# Side-chain swaps in a minibinder against an Acidobacteriaceae oxidoreductase domain protein

The starting design is a 75-residue minibinder modelled against an oxidoreductase molybdopterin binding domain-containing protein from Acidobacteriaceae, possibly one domain of it.

Starting binder: DEEEEAGLRVFREDGRDADGNPYRRFSIAGGEDADPEVARMAERLFLNLVRHDLEVPPEFRDFLDRHPQFARMLQ

Target: MKTLRLTLLSALLLAPLAQAQMDHASRPKGTPSTTLTVTAAGKTTTYSPADLAALPQKTVKVANAHTHTDQTYTGPLLTDLLAKSGADTGKPLLRTYIKALGTDKYWVLYSGIEIDPASHLGDTIVALTLDGQPLTENGAFQLVSSDDKKPQRWVRNLTALTVVLPE

Predicted complex (target, then binder):
């Protein structure tokens, strides 16, 4: 497919892209997140870090080109948290999306397919720790996806998740 | 990461399902600077794409004509 060669040529636009990635660290930070609100199945549930720590924990290891080290994030699968919140994580999940919101108003849409372990190779977690320590600059919660090549979708200071169903 | 328009970012990545078969992942991100009307339309378009029906409903044709980076992501 010609798209692979076009993506290599798109690398010539890396200055704005690289600035956007570095702007995660340099842009004004929102309030550090301390709770996570999940809206699913017509109800809203608010969680503390301890509530998420009680769920089964998964580990996502990623390379950090800026520190020249691997980083290890740990936290529950997003789908396990959604199920705990009352979402139907079976086939109905495949027809939904999840809006993830940070305290700085940054938001990302995740498809139900890409977070479902039965449908997608890779894990999406709500990280609670980085390298065995609580998150400090990114609040108490951060989304991390093992299959992403870049951290642009990993919402920092994560404060809200909304399961959005078709109308 | 591919393009920005009206305060939105559009991502397209190839992925693999649990059986190893390829599929295309789409994602949209925005922030406080996102144009609220454009963001609303983009969310509704994204919802249609996650239903595995990649047919673009006719009501999105005018939106895609005005925002060609979203149209390119559907190719």
């Amino acid at each position: 497919m010609k798209t692979l060669r076009l993506t290599l040529l798109s690398a010539l636009l890396l200055a704005p892209l690289a600035q956007a990635q570095m702007d995660h660290a340099s842009r004004p930070k929102g309030t550090p997140s301390t709770t996570l609100t999940v809206t699913a199945a017509g109800k809203t549930t608010t969680y503390s870090p301890a509530d998420l720590a009680a769920l089964p924990q998964k580990t996502v290891k990623v390379a950090n080109a800026h520190t020249h080290t691997d980083q290890t994030y740990t936290g529950p699968l997003l789908t396990d948290l959604l199920a705990k919140s009352g979402a139907d994580t079976g086939k109905p999940l495949l027809r939904t999306y999840i809006k993830a919101l940070g305290t700085d108003k940054y938001w990302v849409l995740y498809s139900g397919i890409e977070i479902d372990p039965a449908s997608h190779l890779g894990d999406t977690i709500v990280a609670l720790t980085l390298d065995g320590q609580p998150l400090t600059e990114n609040g108490a919660f951060q989304l991390v996806s093992s299959d992403d090549k870049k951290p642009q979708r990993w919402v920092r200071n994560l404060t809200a998740l909304t399961v959005v169903l078709p109308e | 990461d591919e393009e920005e328009e009206a305060g939105l970012r559009v991502f397209r990545e190839d992925g693999r399902d649990a059986d190893g078969n390829p599929y295309r992942r789409f994602s949209i991100a925005g922030g406080e600077d996102a144009d609220p009307e454009v963001a609303r339309m983009a969310e509704r378009l994204f919802l249609n794409l996650v239903r595995h029906d990649l047919e673009v409903p006719p009501e999105f044709r005018d939106f895609l004509d005005r925002h060609p980076q979203f149209a390119r992501m559907l190719q």

The binder's third strand pairs with a target strand, through backbone hydrogen bonds from I28 and G30 to target L109 and W107. Its first helix lies across target Y97, L109 and S111, while R25 reaches the acidic target residues E114 and D148. Residues belong to the binder unless assigned to the target.

All structures and binding outcomes here are predictions, with no experimental measurements behind them. Each step applies swaps to the incumbent, the best design so far, and is compared with it.

## Step 1: D1S and G30L

D1, in the first strand, has no steady target contact, while G30 pairs with the backbone of target W107. Together, the swaps are predicted to disfavor binding strongly and are dropped. The binder no longer settles into a reliable pose. A likely cause is that a side chain at position 30 crowds the strand pairing, although D1S is not tested separately.

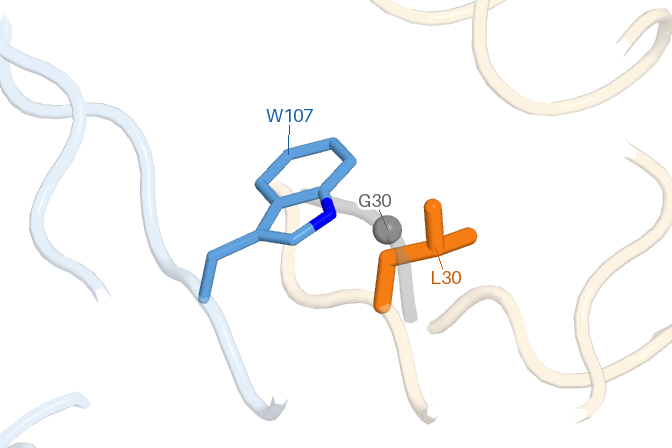
G30L beside target W107, with the old residue in gray, the new one in orange and target residues in blue. Throughout, dashed lines are the polar contacts of just the one model drawn; the text follows the consensus of the predictions, so the two can differ.

## Step 2: A18H and R44F

Loop residue A18 touches target S119 and shares a backbone hydrogen bond with it; R44, in the first helix, has no regular partner. Predicted binding is about the same, and the incumbent stays. The pose shifts, H18 rests against target A118, H120 and L121, and D53 gains a salt bridge to target R95. The new contacts may simply offset the old.

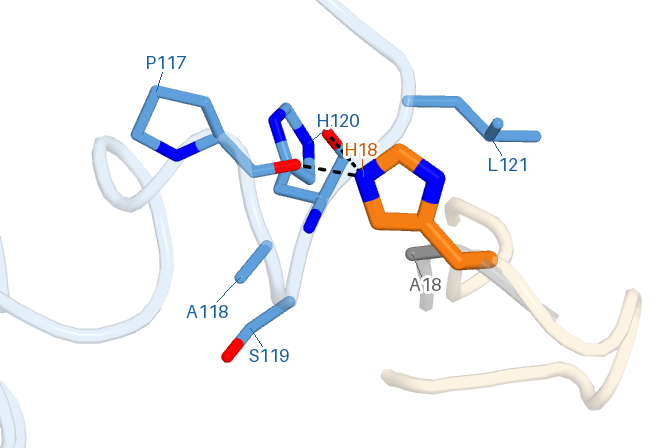
A18H near target A118, S119, H120 and L121, with the old binder overlaid on the new pose.

## Step 3: F26L and L54F

F26, in the third strand, grazes target E114, and loop residue L54 makes no lasting contact. The computed result is an increase in binding, so both swaps are kept. L26 remains marginal, F54 brushes target S111 and I113, and V50 gains contact with target T96. The larger ring may extend the helix's packing surface, but either swap could be responsible.

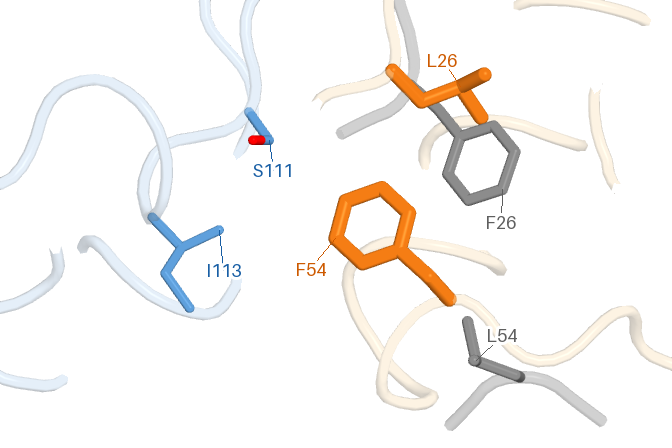
L54F and F26L, with target S111 and I113.

## Step 4: G15R, N48Q and H52N

G15 sits in the second strand, N48 and H52 in the first helix, and none steadily engages the target. The combined change helps predicted binding and becomes the incumbent. R15 forms a salt bridge with target D147 and a hydrogen bond to its backbone, while Q48 and N52 stay unengaged. The added charge pair plausibly contributes, though it is not isolated.

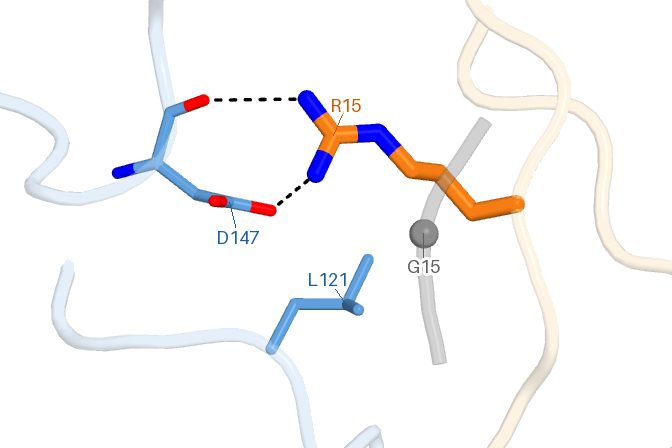
G15R, with target L121 and D147.

## Step 5: F11E and D33N

F11, in the second strand, lies against target Q152 and R153; loop residue D33 forms a salt bridge with target R27. What these swaps do in the model is reduce binding, and neither is kept. Both positions lose their contacts, and S27 loses its hydrogen bond to the backbone of target L109. Glutamate finds no steady pairing with target R153, suggesting that a flat ring suits this spot better than an opposite charge.

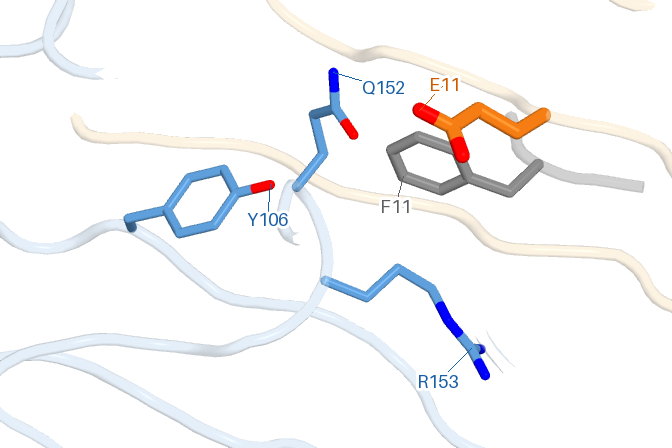
F11E, with target Y106, Q152 and R153.

## Step 6: R15N and G30I

R15 pairs with target D147, and G30 with the backbone of target W107. These interface swaps strongly disfavor modelled binding and are discarded. No dependable pose emerges. Losing the salt bridge may matter, but the parallel with G30L points to bulk obstructing the paired strands.

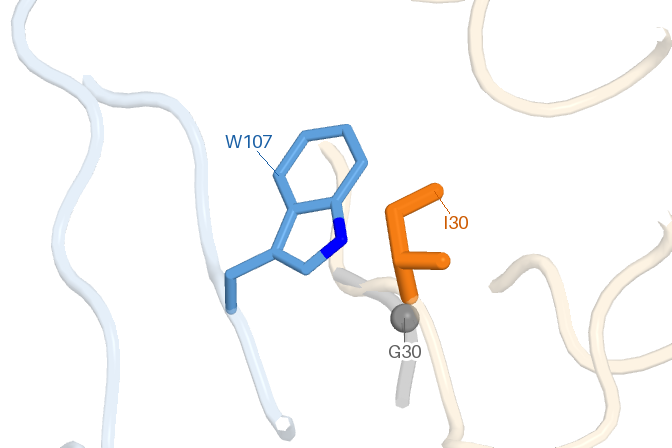
G30I beside target W107.

## Step 7: D33Y and L47F

D33 pairs with target R27, and L47, in the first helix, contacts target Y97 and P166. Binding after the swaps is expected to be about the same, leaving the incumbent in place. Y33 loses the salt bridge, while F47 keeps both partners and adds target L165. This patch seems to accommodate a ring without clearly rewarding it.

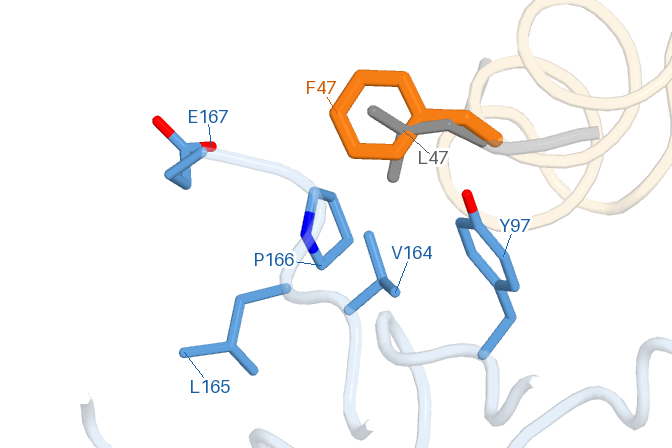
L47F, with target Y97, L165 and P166.

## Step 8: E3D and E43Y

E3, in the first strand, has no regular partner. E43, in the first helix, hydrogen-bonds to target Y97 and forms a salt bridge with target K99. The prediction is a large decrease in binding, and the pair is rejected. In a shifted pose, Y43 contacts target Y97, L109 and S111, while D3 stays free. The new packing probably cannot replace the lost charge pair.

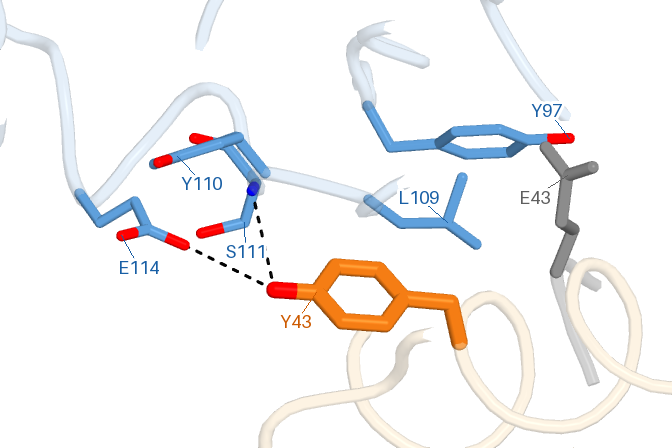
E43Y near target Y97, L109 and S111, with the old binder overlaid on the new pose.

## Step 9: A18Q and E32R

Loop residues A18 and E32 touch target H120 and K105, respectively. The change is roughly neutral for predicted binding and is not adopted. Q18 adds a hydrogen bond to target H120, whereas R32 only skims target D104 and K105. A polar bond on a loop may earn little because water competes for it.

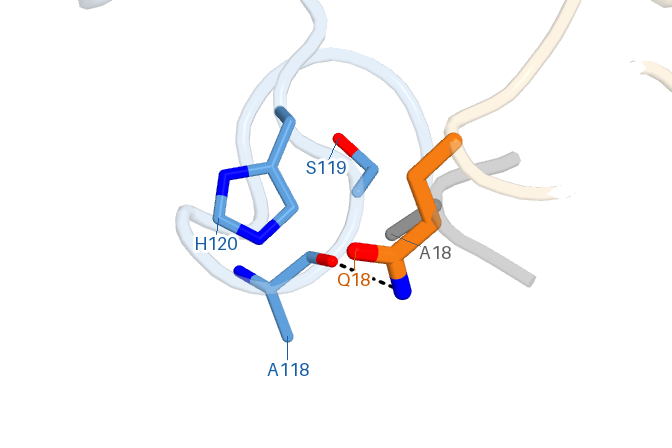
A18Q, with target A118, S119 and H120.

## Step 10: R24P and L47A

R24, in the third strand, has no steady target contact; L47 rests on target Y97 and P166. The swaps boost computed binding, and both carry forward. A47 keeps the same partners, and hydrogen bonds appear from Y23 to target S111 and from S27 to target R153, although a few other contacts lapse. Alanine may let the helix settle differently, or proline may reshape the strand beside Y23; the two effects cannot be separated.

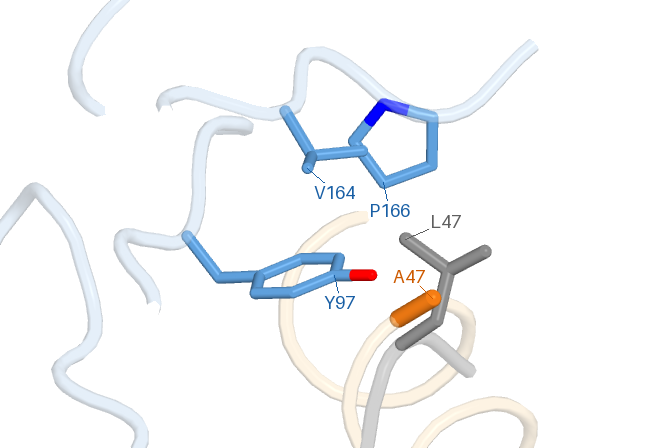
L47A, with target Y97, V164 and P166.

## Step 11: R25Y, S27A and A29S

All three lie in the third strand. R25 forms salt bridges with target E114 and D148, S27 hydrogen-bonds to target L109 and R153, and A29 contacts target Y106 and V108. The set is predicted to disfavor binding and is dropped. Y25 and S29 make hydrogen bonds to target R153 and Y106, respectively, but the salt bridges and S27's bonds disappear. Leaving the acidic patch without its arginine is a likely cost.

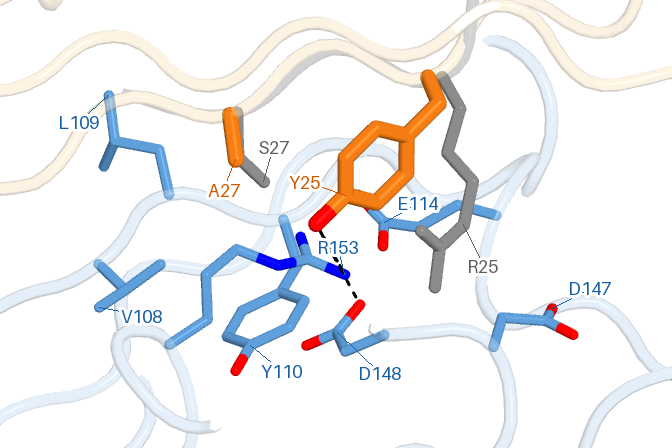
R25Y and S27A, with target L109, E114, D148 and R153.

## Step 12: R15G and L26F

Both swaps restore starting residues. R15 pairs with target D147, and L26 lightly touches target L109. Modelled binding afterwards is about the same, so the incumbent retains R15 and L26. The pose shifts and the salt bridge goes, but R16 gains a backbone hydrogen bond with target L121. This may compensate, and it suggests that R15 is not essential.

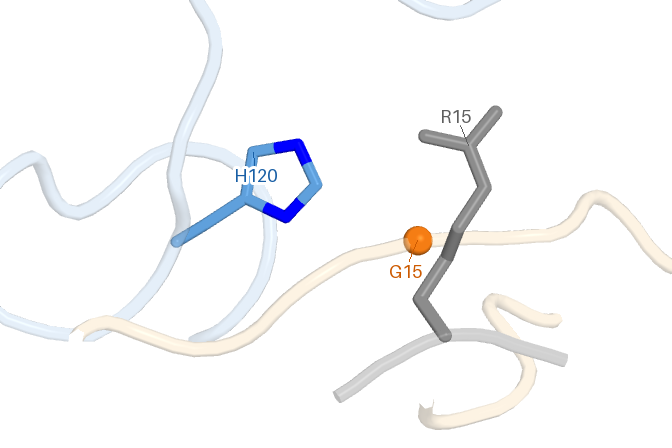
R15G near target H120, with the old binder overlaid on the new pose.

## Step 13: R25F and E43Y

R25 bridges target E114 and D148, while E43 bonds to target Y97 and K99. Computed binding shows a large decrease, and the incumbent stands. The binder shifts, with F25 against target E114 and R153, and Y43 against target W107 and L109. Y43 also hydrogen-bonds to target K99, but neutral rings appear to be poor substitutes for the two charges.

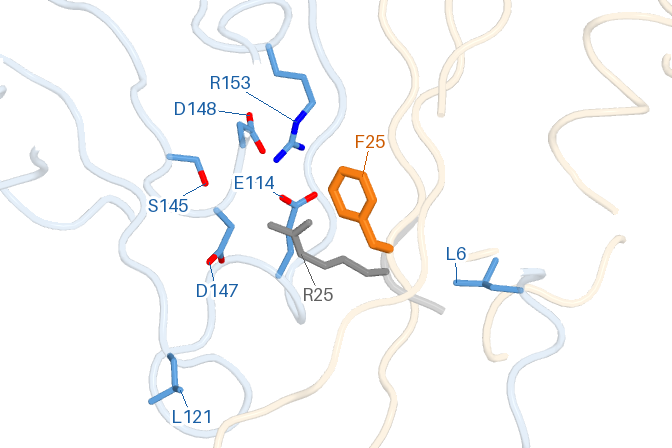
R25F, with target E114, S145, D147, D148 and R153.

## Step 14: S27F and E43Y

S27 hydrogen-bonds to target R153 and the backbone of target L109; E43 engages target Y97 and K99. The change badly hurts predicted binding and is rejected. The pose moves, leaving F27 against target R153 and Y43 against target W107 and L109, without those polar bonds. E43Y now accompanies large losses in three different pairings, which makes it the probable common cause.

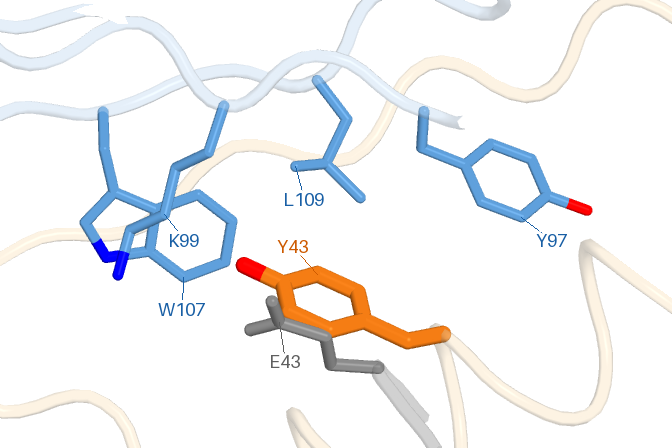
E43Y, with target Y97, K99, W107 and L109.

## Step 15: F46Y and R51N

In the first helix, F46 covers target Y97, L109, Y110 and S111, and R51 reaches target P166 and E167. The swaps essentially leave predicted binding as it was and are not kept. Y46 preserves the ring's contacts and adds a hydrogen bond to the backbone of target S111, while N51 makes only glancing contact. A gain and a loss may cancel, or both may be small.

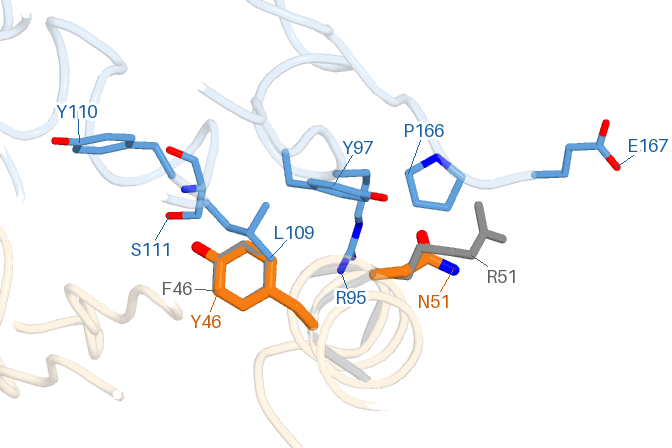
F46Y and R51N, with target Y97, L109, S111, P166 and E167.

## Step 16: E2L, R9K and S27T

Among these strand residues, E2 grazes target Q152, R9 pairs with target D23, and S27 bonds to target L109 and R153. The set has a roughly neutral influence on modelled binding, so the incumbent remains. In a shifted pose, L2 is unengaged, K9 touches target Q152, and T27 touches target R153 without serine's hydrogen bonds. Those bonds therefore seem dispensable here.

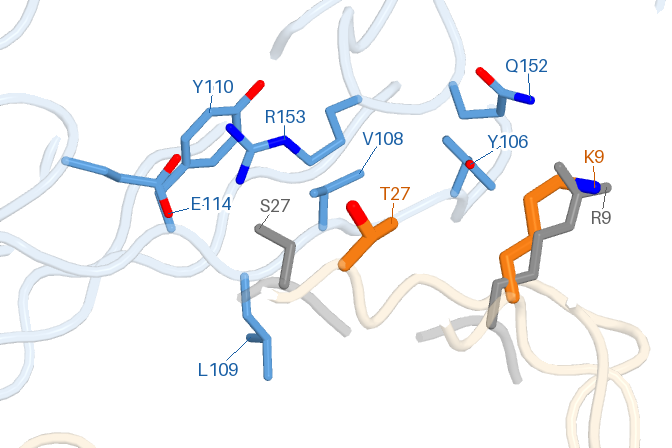
R9K and S27T, with target L109, Q152 and R153.

## Step 17: V10I and Q69A

Neither V10, in the second strand, nor Q69, in the third helix, steadily touches the target. Binding after the swaps is predicted to be stronger, and both are kept. The new residues also stay off the interface, while Y23 trades several contacts for a hydrogen bond to target H120. The contacts do not explain the gain.

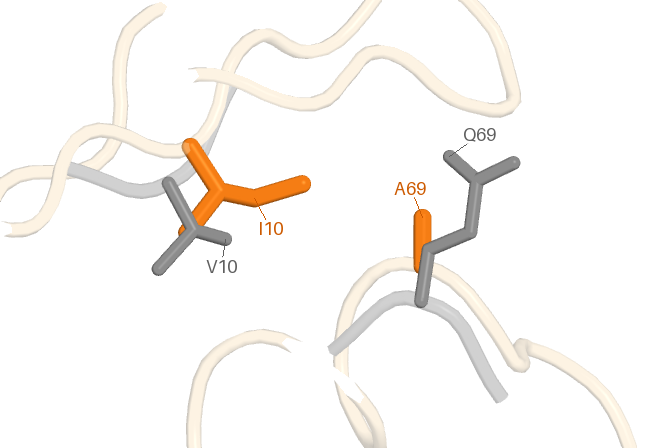
Q69A and V10I, with no target residue near enough to draw.

## Step 18: F46L and D53E

F46 spans target Y97, L109, Y110 and S111, and loop residue D53 forms a salt bridge with target R95. The expected effect is a large decrease in binding, and the swaps are discarded. E53 preserves the salt bridge, but L46 no longer reaches target Y110 or S111. Since tyrosine is tolerated here, losing the broad aromatic face is the likelier cause.

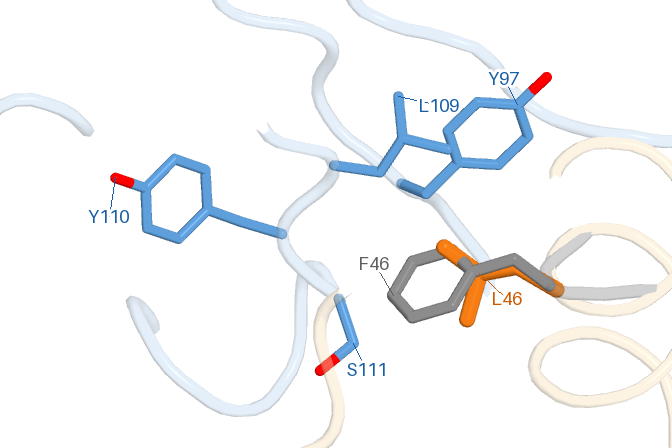
F46L, with target Y97, L109, Y110 and S111.

## The final design

The best design comes from step 17 and carries V10I, G15R, R24P, F26L, L47A, N48Q, H52N, L54F and Q69A. Its predicted binding is far better than the starting design's, and its interface is modelled with confidence.

Final binder: DEEEEAGLRIFREDRRDADGNPYPRLSIAGGEDADPEVARMAERLFAQLVRNDFEVPPEFRDFLDRHPAFARMLQ

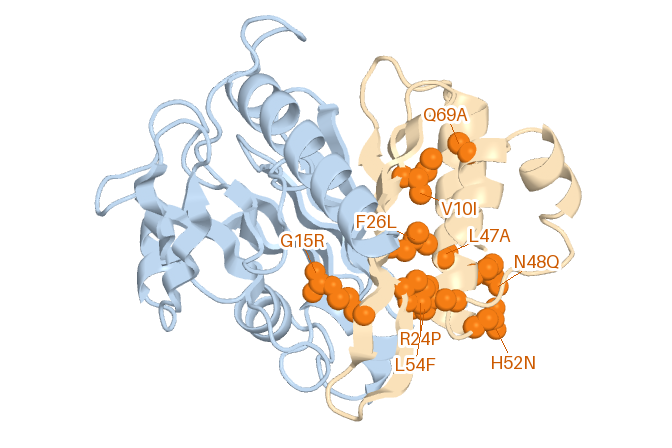
The final complex, with the target in pale blue, the binder in pale orange and side chains that differ from the start as orange spheres.

## What this target wants from a binder

The predictions favor a binder strand paired with target W107 and L109, with glycine at position 30. They also favor an aromatic ring at 46 over target Y97 and L109 to S111, glutamate at 43 facing target K99, and arginine at 25 between target E114 and D148. More tentatively, they favor phenylalanine at 11 against target Q152 and R153. Because swaps always come in groups, these assignments are inferences.

The predicted gains leave this core intact. They come in sets that include arginine at 15, alanine at 47 and phenylalanine at 54, as well as from swaps off the interface. Positions 18 and 47 accept varied side chains, and 27 accepts serine or threonine. The predictions argue against bulk at 30, aromatic rings in place of the charges at 25 and 43, and leucine in place of the ring at 46.